# Reading a nanobody interface on thioredoxin

The target is thioredoxin from Streptococcus iniae, a thiol reductase. The site combines loop residues with neighbouring helices, offering aromatic, aliphatic and charged side chains. The binder is a 120-residue nanobody.

Target sequence: MSIEAIFQAFTPVNMDQMETLLQKEELILFVGRLSCPYCRKFAPKLQQASLSQKKEVYFLDSEDLAYFDDIQAFRHQFGMTTVPALLVKHQGSLDLVCDSSMTLSEIEKRLAI

Starting nanobody: QVQLQESGGGLVQAGGSLRLSCAASGRTDGISIMAWFRQTPGKEREFVAAIYLETGRLLYADSVKGRLTISRGNAKNTVSLQMNVLKPDDTAVYYCAALEYLDSSHAAYWGQGTQVTVSS

Modelled complex:
Amino acid sequence: MSIEAIFQAFTPVNMDQMETLLQKEELILFVGRLSCPYCRKFAPKLQQASLSQKKEVYFLDSEDLAYFDDIQAFRHQFGMTTVPALLVKHQGSLDLVCDSSMTLSEIEKRLAI
Amino acid sequence: QVQLQESGGGLVQAGGSLRLSCAASGRTDGISIMAWFRQTPGKEREFVAAIYLETGRLLYADSVKGRLTISRGNAKNTVSLQMNVLKPDDTAVYYCAALEYLDSSHAAYWGQGTQVTVSS
Repeated sequence: MSIEAIFQAFTPVNMDQMETLLQKEELILFVGRLSCPYCRKFAPKLQQASLSQKKEVYFLDSEDLAYFDDIQAFRHQFGMTTVPALLVKHQGSLDLVCDSSMTLSEIEKRLAI
Repeated sequence: QVQLQESGGGLVQAGGSLRLSCAASGRTDGISIMAWFRQTPGKEREFVAAIYLETGRLLYADSVKGRLTISRGNAKNTVSLQMNVLKPDDTAVYYCAALEYLDSSHAAYWGQGTQVTVSS
């Protein structure tokens, strides 16, 4: 599977949808961009974890210029200093990791909530 | 570490044309995208057009397709925005932006802006 197909397997969202998305009880959000080497290293592991844990992963393109200012404000609000960023919400609890070097097993544990 | 200088703004009648220019200086070797944004008082800053410097790929906001054209300028690290068939709604401060393309981070550098005023 090409790297482009891996990114396309995630559910895309934009900043117009983000307030509604953040109200969900459960949320798994990947923030990144296709052109980022660290995101390209991370995304295959995230997709595999999504399939093995049967969890939907939403994707926000950090390079979406139409929403540039909104994305910067969102990332600042949640402390997303780098990409890839993985935001996991479970029963009102939020967990953020900005670490492309996470192993598949570490990612699976975070999704298995 | 990147400085941007816009020029070419001014007053023009509806239906007229302007050409904006932006020159980047400083540490420009990490810049991957040069773009134009615009802002009117009381509104959020709006994306207009971008060029991906490595590939030459062009991207436009739907509101400006067919009327505004981004291109490389005459000098290195220069981009232009050709603005045709201008409308009063195009009145705004136009900002040049340079987007740095680093592995895990993304920095934006902004010019001071140039005013474009389109009179009816």

All structures and outcomes here come from a prediction model, and real binding may differ. Numbering runs sequentially along each chain, without an antibody scheme.

Initially, the nanobody's framework meets target L65, A66, F68 and D69, while CDR3 reaches target R33, P37, Y38, F68, T82 and V83. Every edit is in the binder. Each variant is compared with the template, the highest-ranking design up to that point.

## CDR3 and its neighbouring loops

Q: CDR2's Y52 grazes target E63, and CDR3's Y101 rests against target R33. What do Y52K and Y101V do?

A: The variant ranks lower, and the model cannot place it reliably. Lysine could in principle pair with glutamate, but losing both rings may cost more.

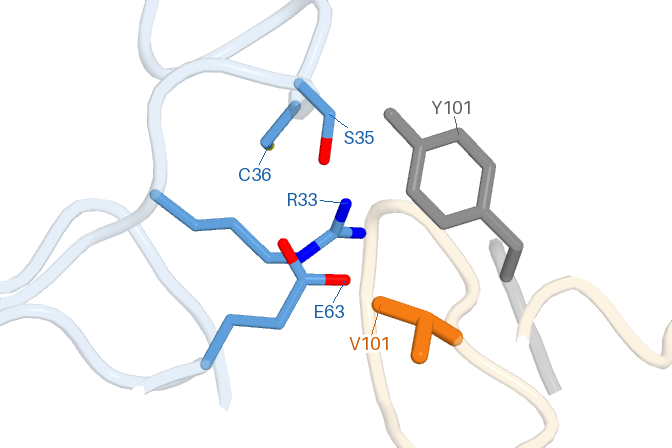
Y101V near target R33 and E63, with old side chains gray, new ones orange and target residues blue. Here and below, any dashes link polar atoms that lie close in one sampled model; the description keeps to bonds found in a majority of the models.

Q: CDR1's I33 contacts target E63, Y52 brushes it, and CDR3's D103 meets target P37 and Y38. How do I33L, Y52S and D103S fare?

A: They rank far worse, with no dependable pose. Three loops change together, so the cause is unclear.

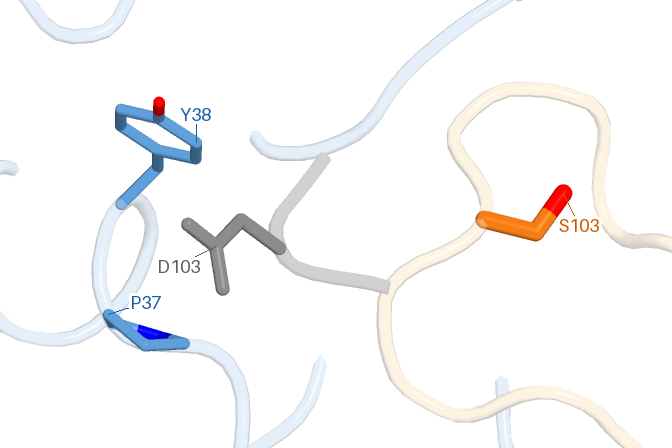
D103S near target P37 and Y38, with the variant laid onto the template's pose.

Q: CDR3's L99 and A108 both lie against target F68. What follows from L99N and A108S?

A: The result is far inferior by the score, and its placement is uncertain. Polar groups probably make a poor cover for a phenyl ring.

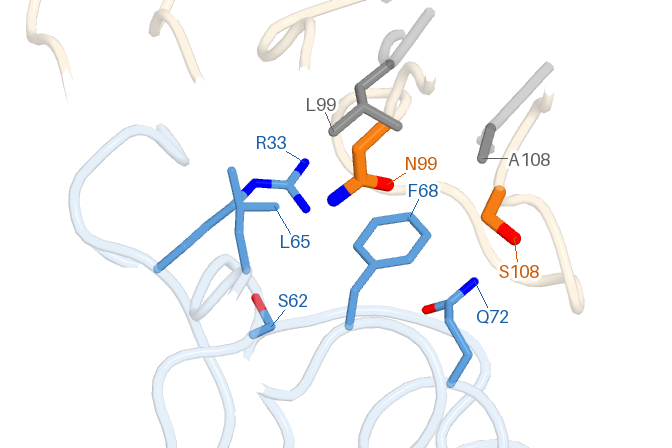
L99N and A108S around target F68 and L65.

Q: Y101 contacts target R33, which S105 skims, while S104 touches target T82 and hydrogen-bonds to V83, backbone to backbone. What about Y101H, S104D and S105R?

A: The ranking is essentially level, so the template stays. H101 just reaches R33, while D104 brushes target Q72, R75 and V83, and R105 brushes Q72, T81 and T82. These light contacts do not explain why losing the backbone bond costs so little.

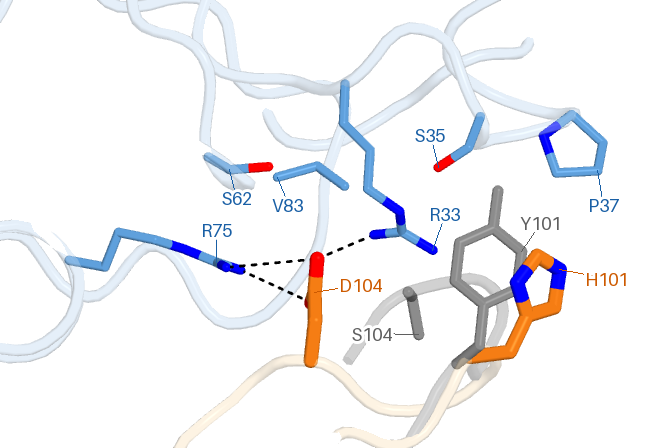
S104D and Y101H near target R33, R75 and V83, with the old binder laid onto the new pose.

Q: Y101 leans on target R33, and CDR3's H106 lightly touches target R33, S62 and E63. Where do Y101F and H106V lead?

A: This pair ranks higher and becomes the template. F101 lies against both R33 and E63, V106 joins the residues around target F68, and binder I33 shifts from E63 to target L65. Added nonpolar contact is a plausible reason, though neither edit is tested alone.

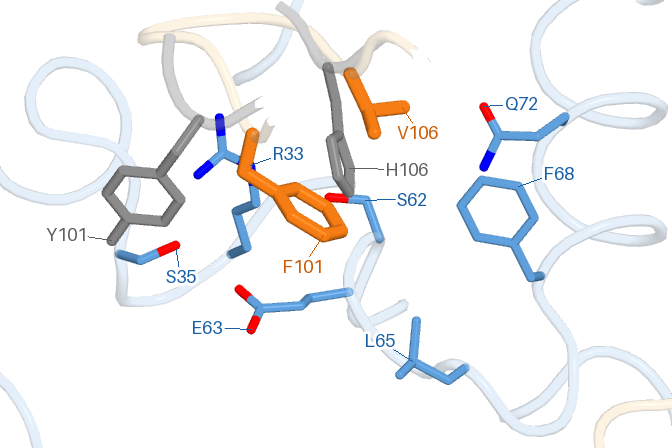
Y101F and H106V among target R33, E63, L65 and F68.

## Around target R33 and V83

Q: F101 spans target R33 and E63, and the backbone of L102 hydrogen-bonds to R33. What happens with F101V and L102E?

A: The variant ranks worse. The backbone bond survives, but V101 retains only R33. Binder I33 also loses target L65, and S104 loses a contact it has in the template with target Y38. Valine may be too small to replace the ring.

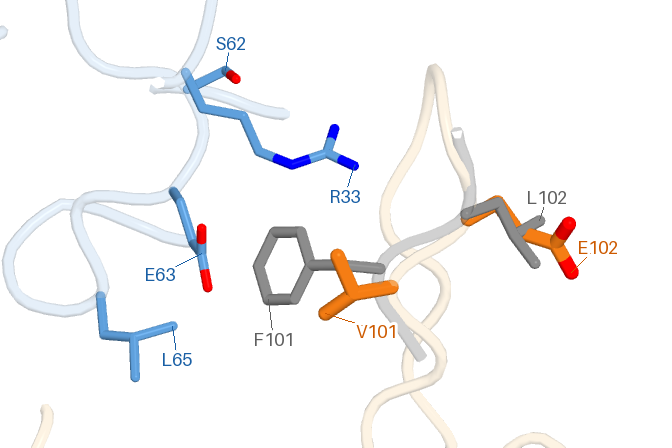
F101V and L102E near target R33 and E63.

Q: In this template Y52 hydrogen-bonds to target E63, while S104 touches target Y38 and T82 and bonds to V83. How do Y52L and S104F compare?

A: They rank much lower. L52 makes no lasting contact, and F104 keeps T82 and V83 but loses Y38. Leucine cannot replace the tyrosine's hydrogen bond, and a ring may crowd position 104.

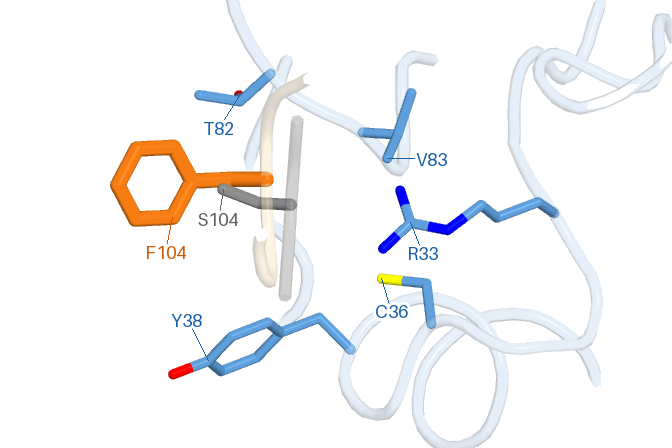
S104F near target Y38, T82 and V83.

Q: CDR1's S32 has no consistent target partner, and L102 bonds to target R33 through its backbone. What do S32T and L102Y bring?

A: The ranking hardly moves, and neither edit is kept. T32 remains unengaged and Y102 preserves the bond, plausibly because a main-chain interaction depends little on the side chain.

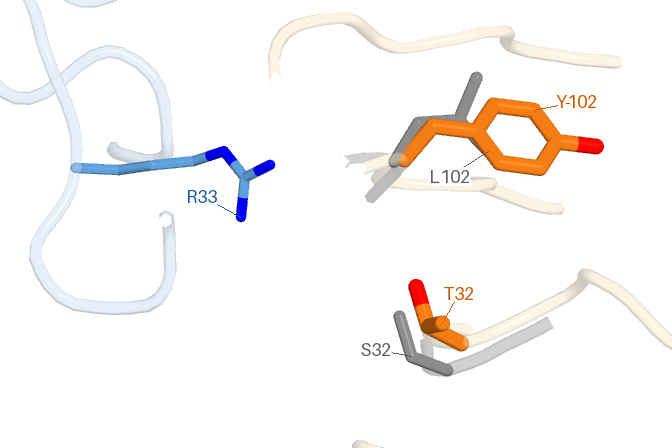
L102Y and S32T, shown with target R33.

## The surface from target E63 to F68

Q: L99 contacts target F68, and F101 contacts target R33 and E63. What is the effect of L99Y and F101Y?

A: The variant is greatly inferior by the score and cannot be positioned with confidence. The starting design accommodates Y101, so suspicion falls on the bulkier tyrosine at 99.

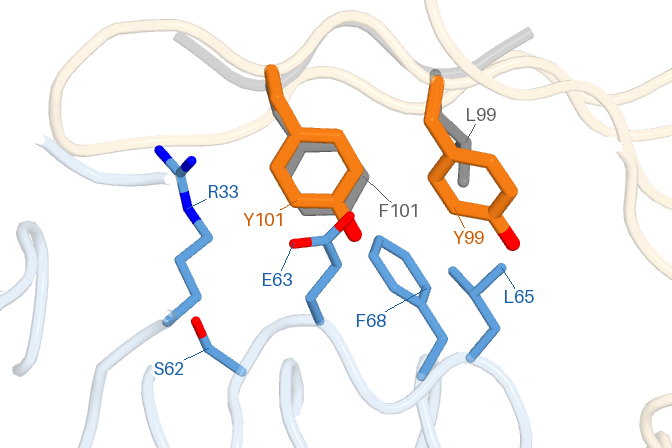
F101Y and L99Y near target R33, E63 and F68.

Q: F101 covers target R33 and E63, while A108 sits beside target F68. How do F101Q and A108D do?

A: They rank far lower. Q101 keeps both partners and adds a hydrogen bond to E63, and D108 still touches F68. However, binder V106 loses F68 and I33 loses target L65. A charge beside the ring may disturb this nonpolar patch.

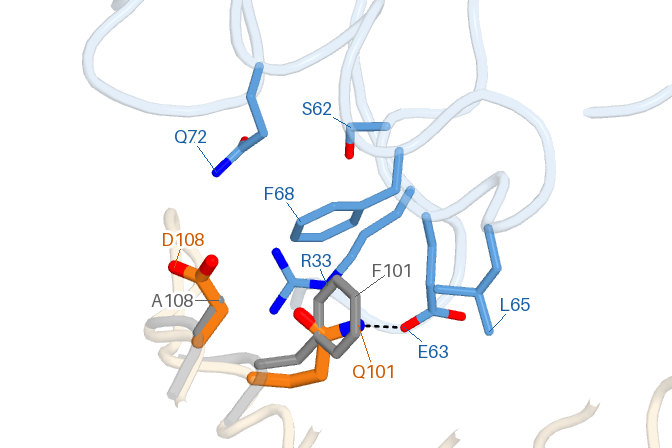
F101Q and A108D near target R33, E63 and F68.

Q: D103 touches target P37 and Y38 and bonds to R33 through its backbone, and V106 contacts target F68. What comes of D103W and V106R?

A: A far worse rank follows, without a trustworthy pose. Tryptophan may overfill its position, and arginine brings length and charge to a nonpolar contact.

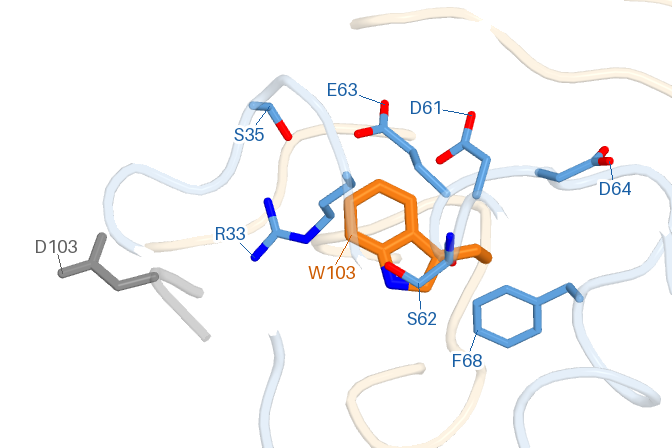
D103W near target R33, S62 and E63, with the variant laid onto the template's pose.

Q: CDR2's A50 grazes target L65, while D103 meets target R33, P37 and Y38. What about A50L and D103Y?

A: This variant ranks much worse, and its binding mode is unresolved. Both side chains grow, so crowding is possible at either.

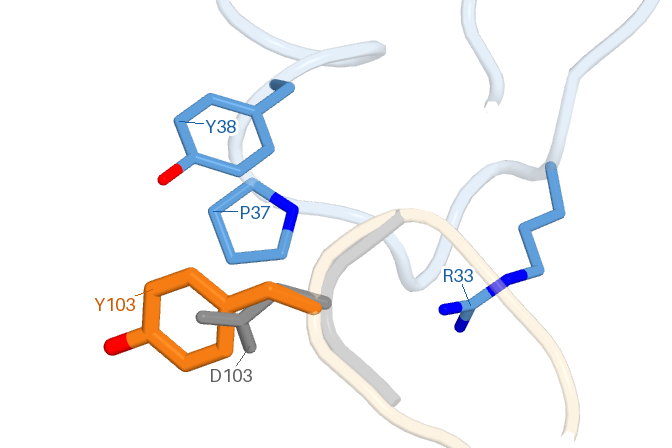
D103Y near target R33, P37 and Y38.

Q: I33 contacts target L65, Y52 bonds to target E63, and A108 meets target F68. How do I33V, Y52F and A108T rank?

A: Far lower, with no reliable placement. Phenylalanine lacks the hydroxyl that can bond to E63, and threonine adds bulk and polarity beside F68. Either could matter.

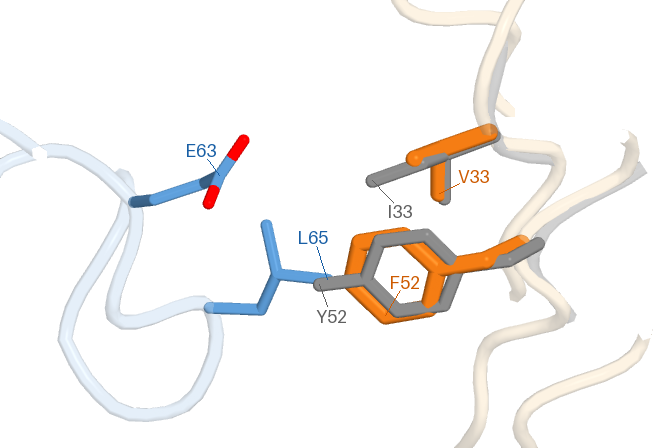
I33V and Y52F near target E63 and L65.

## The CDR3 backbone and its flanking side chains

Q: L102 bonds to target R33, while S104 touches target Y38 and T82 and bonds to V83. What do L102Y and S104G do?

A: The pair is superior by the score and forms the new template. G104 keeps the V83 bond and adds a backbone bond to target R75. Y102 only skims R33, and binder D103 loses target P37. Since L102Y made little difference alongside S32T, glycine's backbone freedom is the likelier explanation.

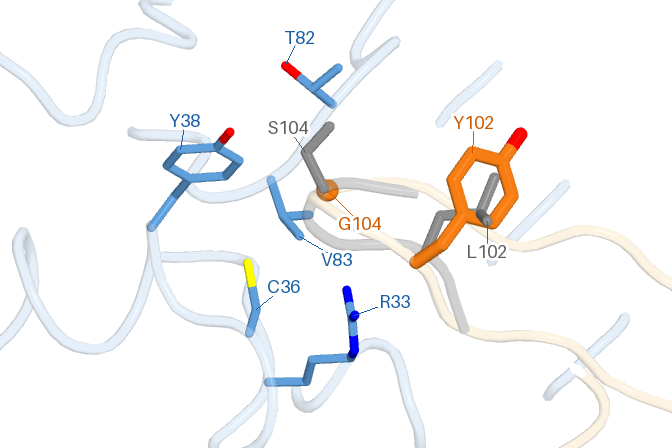
S104G and L102Y near target R33, Y38, T82 and V83.

Q: I33 contacts target L65, L99 contacts target F68, and D103 touches target Y38 while bonding to R33. What follows from I33V, L99I and D103G?

A: The variant ranks better, and all three edits carry forward. I99 retains F68, G103 retains the R33 backbone bond, and binder Y52 gains closer contact with target E63. V33 now just brushes L65, which binder L59 no longer contacts. A second glycine may help the loop settle, but the credit cannot be divided.

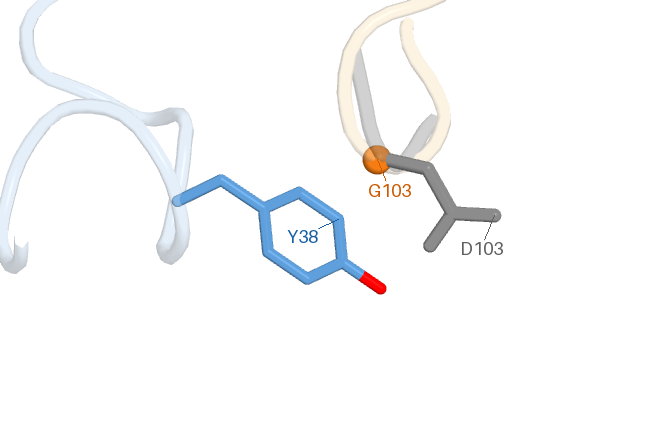
D103G beside target Y38.

Q: The backbone of G104 bonds to target R75 and V83, and A108 touches target F68. How do G104S and A108G fare?

A: They are markedly inferior by the score. S104 touches target Y38, T82 and V83 and keeps the V83 bond, but loses R75. G108 loses steady contact altogether. The missing bond and the missing methyl group may both contribute.

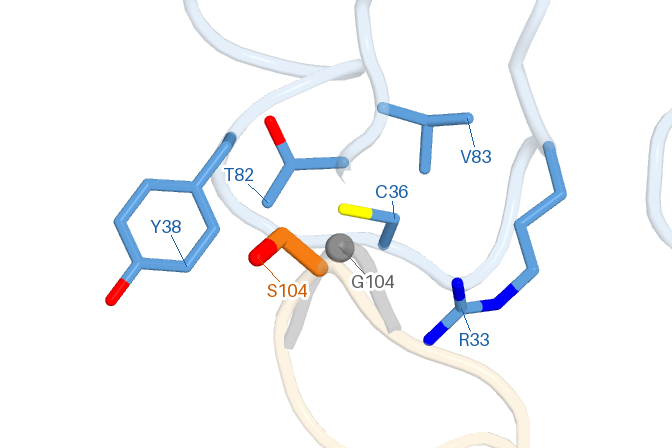
G104S near target Y38, T82 and V83.

Q: F101 lies against target R33 and E63, and V106 against target F68. What happens with F101Q and V106L?

A: The variant ranks far worse. Q101 hydrogen-bonds to R33 and E63, and L106 still touches F68, but the bonds from binder Y52 to E63 and G104 to target R75 disappear. The new side chains may shift the loops, so adding hydrogen bonds locally need not help overall.

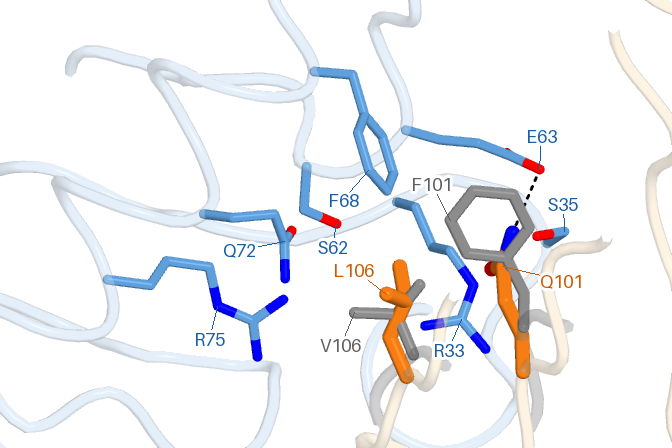
F101Q and V106L near target R33, E63 and F68.

## The whole interface

The best design carries I33V, L99I, Y101F, L102Y, D103G, S104G and H106V. It ranks far higher than the start, with a confidently predicted interface.

Final nanobody: QVQLQESGGGLVQAGGSLRLSCAASGRTDGISVMAWFRQTPGKEREFVAAIYLETGRLLYADSVKGRLTISRGNAKNTVSLQMNVLKPDDTAVYYCAAIEFYGGSVAAYWGQGTQVTVSS

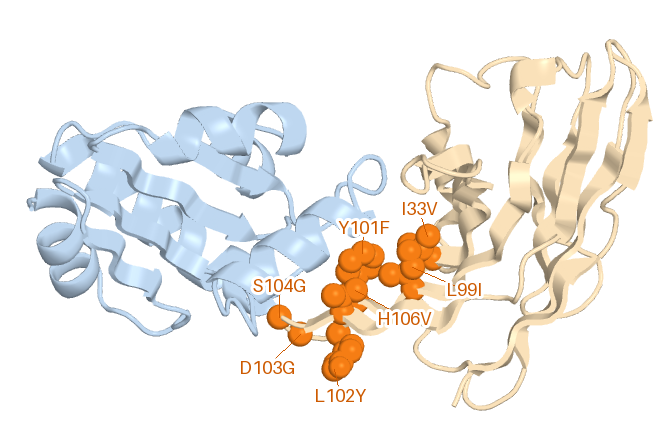
The final complex, with the target pale blue, the binder pale orange and side chains that differ from the start as orange spheres.

The predictions favor a nonpolar cradle for target F68, built from binder F37, I99, V106, A108 and W110. Framework F47 covers target L65 and A66, and R45 forms a salt bridge with target D69. Binder E44 remains near the like-charged target D70, and no variant tests it.

Beside target R33 and E63, they favor phenylalanine at binder 101 and a hydrogen-bonding tyrosine at 52. Glycines at binder 103 and 104 suit a loop that meets target R33, R75 and V83 through its backbone, while 102 accepts leucine or tyrosine.

Although edits are always tested in combination, the predictions argue against polar, charged or oversized side chains around target F68, large rings at binder 103 or 104, valine or glutamine at 101, and replacing Y52 or A108.